# Side-chain replacements at an antibody interface with pyruvate kinase

An exposed protein surface that mixes hydrophobic side chains, charges and open backbone poses a chemical problem: a binder must cover the nonpolar parts without stranding polar groups away from water. Here the surface belongs to a Eubacteriales pyruvate kinase sequence, possibly a single domain, and the binder is an antibody Fv. All structures and binding effects are computational predictions rather than measurements.

Target: MTGIIDRFEGEFCVVEMENGSMRDVRILDIPAGSKEGDVLIFKDNKIFLNKAETEKRKREIEELMKDMFQ

Starting Fv: VH: EVQLVESGGGLVQPGGSLRLSCAASGFDLDNSEIHWVRQAPGKGLEWVASINLYEATTSYADSVKGRFTISADTSKNTAYLQMNSLRAEDTAVYYCARAFYGGSSGSYSFLYWGQGTLVTVSS VL: DIQMTQSPSSLSASVGDRVTITCRASQSIENGLAWYQQKPGKAPKLLIYSASTLQSGVPSRFSGSRSGTDFTLTISSLQPEDFATYYCQQGYSDSNPATFGQGTKVEIK

Co-folded model of the target and the binder:
Amino acid sequence: MTGIIDRFEGEFCVVEMENGSMRDVRILDIPAGSKEGDVLIFKDNKIFLNKAETEKRKREIEELMKDMFQ
Amino acid sequence: EVQLVESGGGLVQPGGSLRLSCAASGFDLDNSEIHWVRQAPGKGLEWVASINLYEATTSYADSVKGRFTISADTSKNTAYLQMNSLRAEDTAVYYCARAFYGGSSGSYSFLYWGQGTLVTVSS
Amino acid sequence: DIQMTQSPSSLSASVGDRVTITCRASQSIENGLAWYQQKPGKAPKLLIYSASTLQSGVPSRFSGSRSGTDFTLTISSLQPEDFATYYCQQGYSDSNPATFGQGTKVEIK
């Protein structure tokens, strides 16, 4: 199951899950250095950063911005 | 309940060594970034070292580089600071703290701190 | 390294006073600044992170603001439990070491 970090609130971050629901996750339980917009994988009672999907989303945004300014 | 507990401080002669421990409970270190911050008596806070256990990276202040080594044993949920070639200027209370990253900039702060352990370097 | 210049180093105030403490960063740190309160014999306690976001459980009389590289902690009406030393801390980049201001001691007038 995956989700995207929407924002940080105190000791929790709010994650938008792939089904559209919002889930509060302890910041202590996500990889140190996780940021808003990072894609998380929830499996085996652990949380991982999906670096491949995170980088894919960043590239897509960059390409859209290039097209906008050409 | 989230806790960090330091231990291993004491009196040591210049040139001596100590190993500090930072035992964590209420969270797993393997997703954590742990920092050591020290405070000389009557002085301000000084950052010393960090370890990011998810990324397997370490960093050190110039004042301790080559003398101090930060490490961890995730099976014991404990971080360590090995301090070698100690000097009088290393006399301080040593805190361990867990970095919290928040906001859109990815900046960090320290929400959880231990109570500190005193290291005294004196002849 | 990013230097944090904190002022004043100390101040005397009475209960009910408005107190302002400032930090200046030696370069842009965006909103990457935190404020801590420390009482004698205790570890620092996080008050404000991301320049202006109040940590959970911290009284609303504490607030933070930013103008460029200048950061301000304000206590709107000082209470007896607020007599302590305050520190700013930058955590702007995960590749840079954290640095602290030298502290501001708030004392009873």

Numbering is sequential along each chain. H: and L: mark the antibody's heavy and light chains, and unprefixed residues belong to the target. Each round is built on the current lead and compared with it, beginning with the starting Fv.

## The heavy-chain loops around P31 and A32

In round 1, H:D30Q/H:Y54Q/H:Y112D ranks worse and is dropped. In the lead, H:D30 forms a salt bridge with K46, H:Y54 rests against P31 and hydrogen-bonds to the L49 backbone, and H:Y112 engages E11 and L28. The variant cannot be placed reliably. Removing two rings and a charge pair is plausibly costly, but their effects cannot be separated.

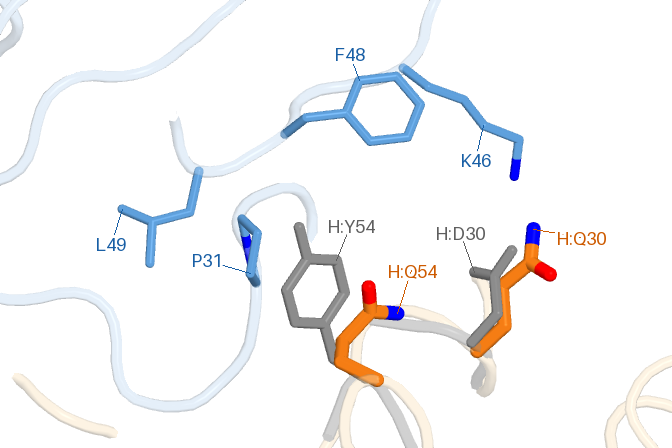
H:Y54Q and H:D30Q overlaid on the earlier pose near P31, K46, F48 and L49, with old side chains gray, new ones orange and target residues blue. These views use one predicted model apiece and draw its polar contacts as dashes; some don't hold up in repeat predictions, and the text doesn't count them.

Round 2, H:N31S/H:Y54L/H:R98V, is predicted to be neutral, so the lead stands. Hydrogen bonds to the D29, L49 and L28 backbones disappear. However, H:S31 retains the main-chain bond with A32, H:L54 still covers P31, and H:V98 still meets L28. New contacts with F8, G10 and E11 may offset the losses.

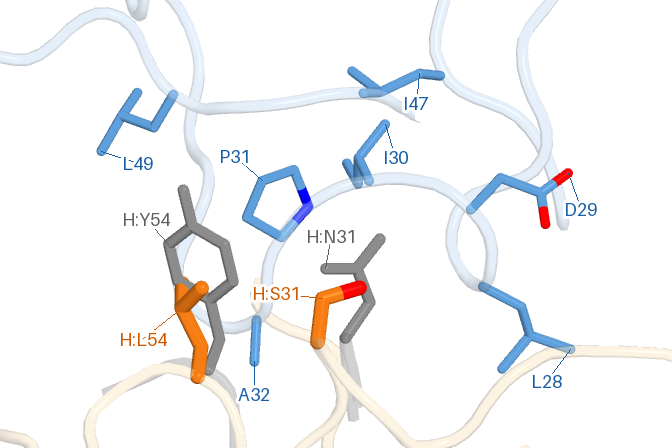
H:N31S and H:Y54L beside the L28–A32 segment, I47 and L49.

H:N52V/H:G103D, in round 3, is predicted to be deleterious and is discarded. H:N52 only grazes A32, as H:G103 does F8 and E36, and no dependable pose emerges for the variant. An aspartate might repel E36 or restrict a loop that needs glycine's flexibility.

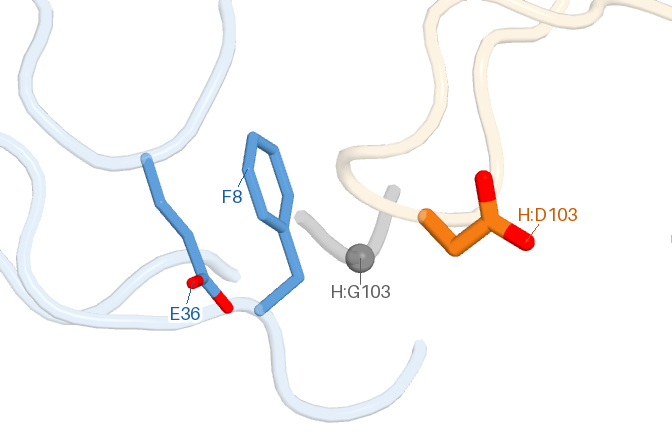
H:G103D with F8 and E36.

## The E11 and L28 surface and its surrounding loops

Round 4 makes the single replacement H:L111R, which is predicted to improve binding and gives a new lead. Both leucine and arginine lie against E11, so the contacts alone do not explain the gain. A positive charge beside this glutamate is a reasonable interpretation.

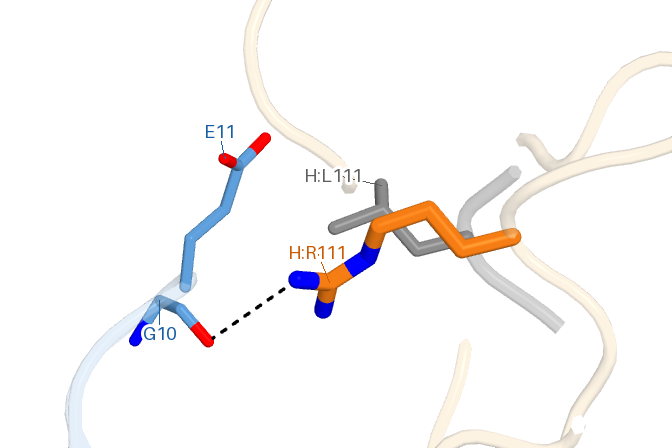
H:L111R beside G10 and E11.

For H:S32N/H:Y112F in round 5, the result is a large predicted loss, and the lead is unchanged. H:S32 sits at the edge of A32, while H:Y112 touches L28 and hydrogen-bonds to E11. Phenylalanine cannot make that bond, but without a trustworthy pose neither replacement can be singled out.

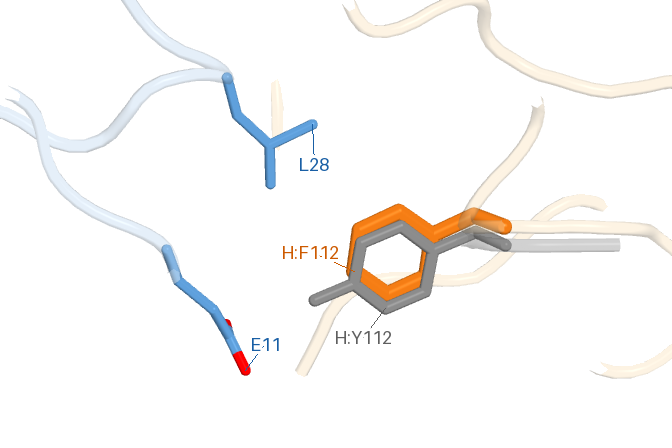
H:Y112F with E11 and L28.

Round 6, H:G26D/H:F27P/H:D30P/L:Y49P, ranks far worse and is set aside. The original residues supply, respectively, a backbone hydrogen bond to R26, ring contact with L28, the K46 salt bridge and a faint contact with G10. The variant's placement is uncertain. Proline restricts the backbone and lacks an amide hydrogen, so these changes could distort both CDR-H1 and the light-chain framework.

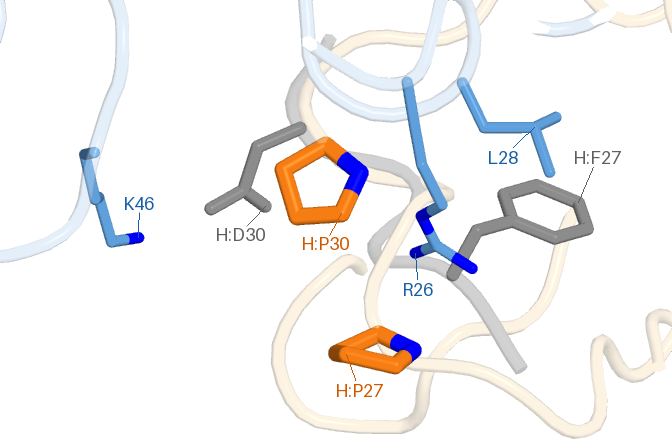
H:F27P and H:D30P overlaid on the earlier pose, with R26, L28 and K46.

In round 7, H:N31E/H:S32K/H:F100Y/H:S104R is predicted to impair binding severely and is not retained. In the lead, H:N31 lies along I30 and P31 and hydrogen-bonds to the backbones of D29, A32 and I47. H:S32 borders A32, H:F100 covers I27, and H:S104 meets E36. No reliable pose results. Long charged side chains may fit poorly where CDR-H1 approaches the target backbone so closely.

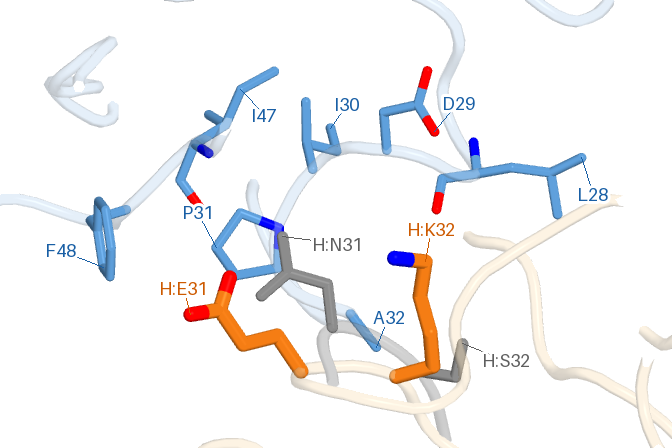
H:N31E and H:S32K overlaid on the earlier pose, with L28–A32, I47 and F48.

H:R98M/H:G102L/H:Y112F, in round 8, is predicted to be beneficial and becomes the lead. H:M98 and H:F112 both keep contact with L28, while giving up hydrogen bonds to the L28 backbone and E11, respectively. H:L102 remains at the fringe of F8, and H:F100 gains contact with E11. A more nonpolar environment may suit L28, although no single replacement can be credited. H:Y112F, also present in round 5, is evidently tolerated in this combination.

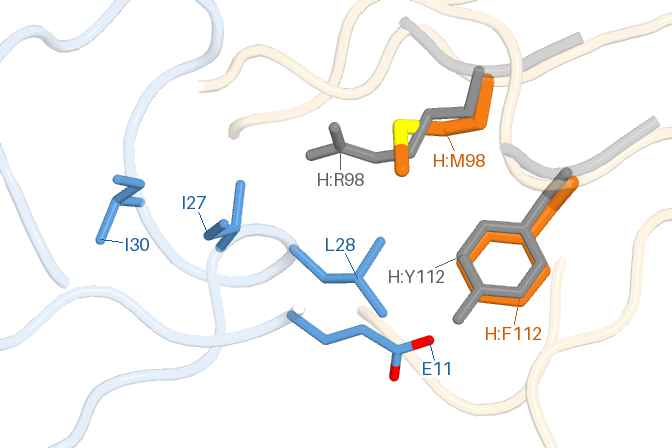
H:R98M and H:Y112F with E11, I27, L28 and I30.

Round 9, H:S32N/H:Y108L/H:R111L/L:N96T, ranks better and is carried forward. The pose shifts. H:N32 hydrogen-bonds to the L28 backbone, which serine did not, and position H:111 exchanges the E11 salt bridge it had in the lead for leucine contact with I27. H:Y108L and L:N96T make no persistent target contact before or after.

Elsewhere, H:Y101 reaches K35, H:L102 settles against F8, and H:F112 meets I27. H:D30 loses its K46 salt bridge, and H:N31 loses D29 and I30. Broader nonpolar contact may outweigh these losses. Read alongside round 4, this suggests that the preference at H:111 depends on its neighbors and the pose.

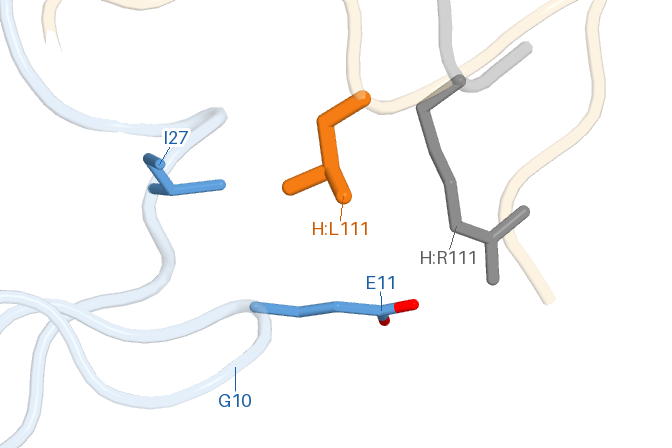
H:R111L with G10, E11 and I27.

In round 10, H:G106L/H:F112Y gives a large predicted loss and is rejected. H:G106 lightly brushes K35, while H:F112 lies against E11, I27 and L28. The variant has no well-defined pose. The added hydroxyl may not suit the shifted interface, or leucine may disturb the loop at H:106.

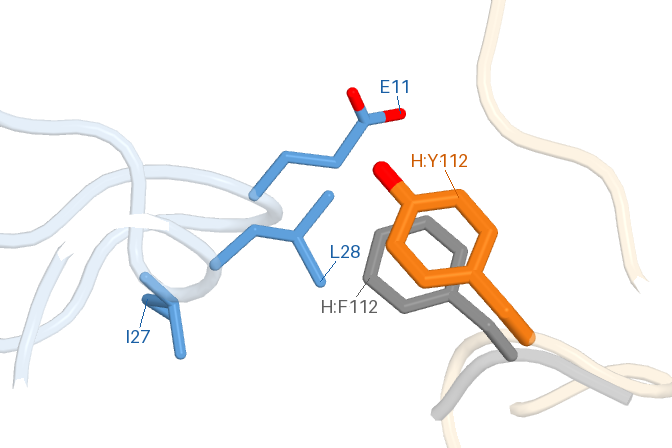
H:F112Y with E11, I27 and L28.

## CDR-H3 and its neighbors

H:S107A, in round 11, is predicted to be neutral and is not adopted. Neither residue contacts the target consistently, which fits a hydroxyl that contributes little to the interface.

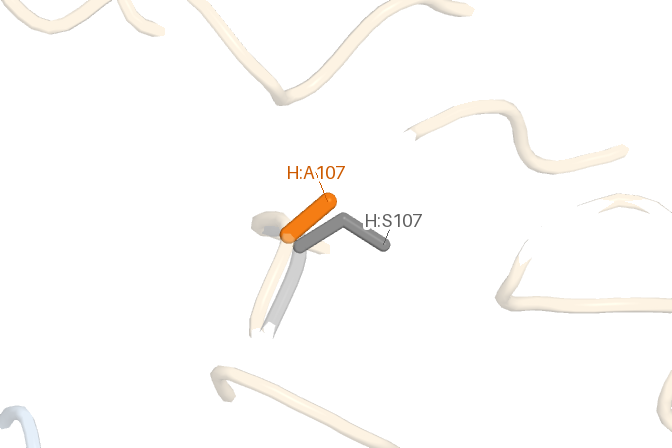
H:S107A with the previous binder overlaid on the new pose and no target residue close enough to draw.

Round 12, H:N32W/H:S104H/H:F112D, ranks far worse, leaving the lead in place. It removes the asparagine that bonds to the L28 backbone, alters a marginal E36 contact and replaces the ring spanning E11, I27 and L28. The new arrangement is unresolved. Tryptophan could crowd position H:32, while aspartate would bring a negative charge near E11 and two hydrophobic residues.

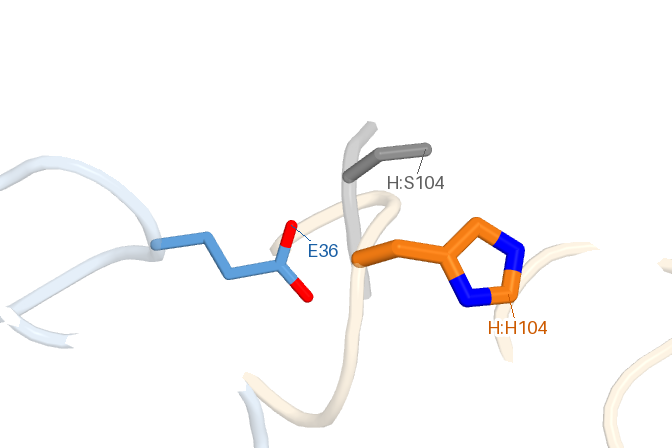
H:S104H overlaid on the earlier pose beside E36.

## The P31 and L49 patch and the interface periphery

Round 13 tests H:Y54D alone, which is predicted to be strongly deleterious and is discarded. Tyrosine covers P31 and L49 and hydrogen-bonds to the L49 backbone, whereas aspartate only skims P31 and A32. The H:D30–K46 salt bridge returns but does not compensate. A short, charged side chain appears unsuited to this nonpolar patch, which leucine could still partly cover in round 2.

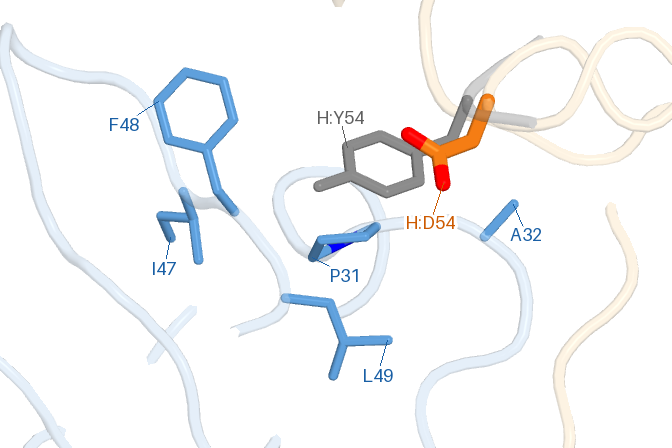
H:Y54D with P31, A32, I47, F48 and L49.

In round 14, H:N52S/H:Y54L/H:L111P/L:Y49F produces a large predicted loss and is not kept. H:Y54 and H:L111 make substantial contacts with the P31 patch and I27, respectively, while H:N52 and L:Y49 lie marginally against A32 and F8. The variant cannot be positioned with confidence. Since H:Y54L appeared in a neutral combination earlier, the proline or the changed context may matter here.

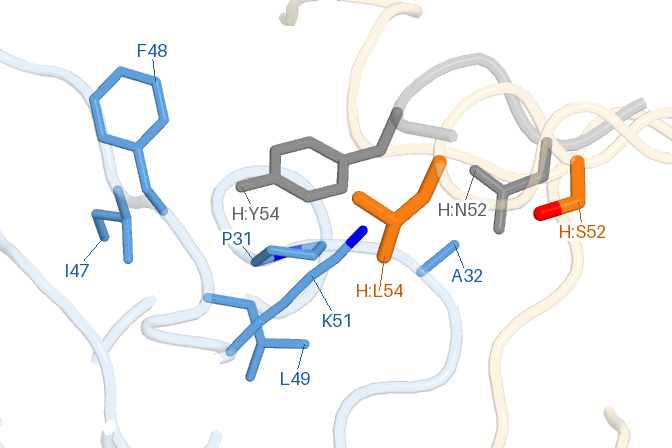
H:Y54L and H:N52S with P31, A32, I47, F48, L49 and K51.

H:D28T/H:A99G, in round 15, ranks better and becomes the lead. H:D28 had only a slight contact with L28, and neither new residue touches the target steadily. H:N32 gains side-chain contact with L28, while H:F112 loses I27. These contacts do not clearly explain the gain, which may reflect a small adjustment of the loops.

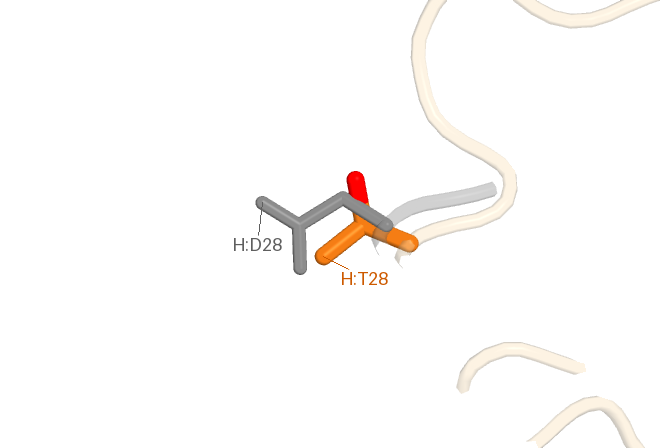
H:D28T, with no target residue close enough to draw.

## The complete interface

The round 15 design is the best overall. It ranks far better than the start and has a confidently predicted interface. It carries H:D28T/H:S32N/H:R98M/H:A99G/H:G102L/H:Y108L/H:Y112F/L:N96T, with H:111 back at its original leucine.

Final Fv: VH: EVQLVESGGGLVQPGGSLRLSCAASGFTLDNNEIHWVRQAPGKGLEWVASINLYEATTSYADSVKGRFTISADTSKNTAYLQMNSLRAEDTAVYYCAMGFYLGSSGSLSFLFWGQGTLVTVSS VL: DIQMTQSPSSLSASVGDRVTITCRASQSIENGLAWYQQKPGKAPKLLIYSASTLQSGVPSRFSGSRSGTDFTLTISSLQPEDFATYYCQQGYSDSTPATFGQGTKVEIK

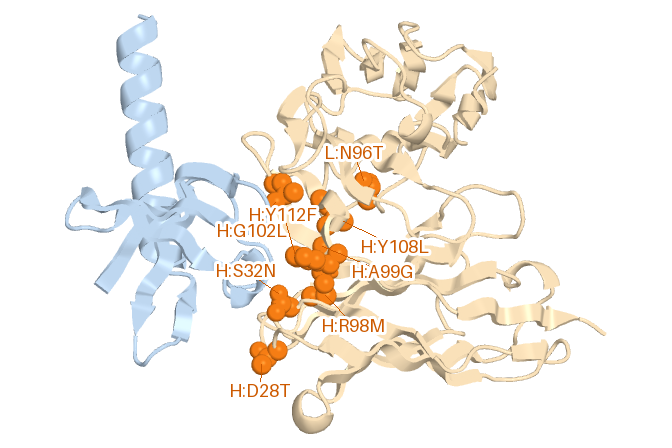
The final complex, with the target pale blue, the binder pale orange and side chains that differ from the start shown as orange spheres.

The predictions favor a largely nonpolar cover for I27 and L28, supplied by H:V2, H:F27, H:M98, H:F100, H:L111 and H:F112, and extended to F8 by H:L102. They also favor a large, uncharged side chain at H:54, where tyrosine spans P31, F48 and L49 and bonds to the L49 backbone.

Around these patches, the favored design uses compact polar residues and backbone hydrogen bonds: H:N32 to L28, H:N31 to A32, H:G26 to R26, L:Y49 to F8 and L:Q55 to G10. H:Y101 covers G33 and K35, and H:E55 pairs with K51. Salt bridges to K46 and E11 appear dispensable in the final pose.

The clearest thing to avoid is aspartate at H:54. The predictions also disfavor combinations that put aspartate at H:112, long charged or bulky residues at H:31 and H:32, proline at contact positions, or side chains in place of H:G103 and H:G106, although none of these effects is isolated.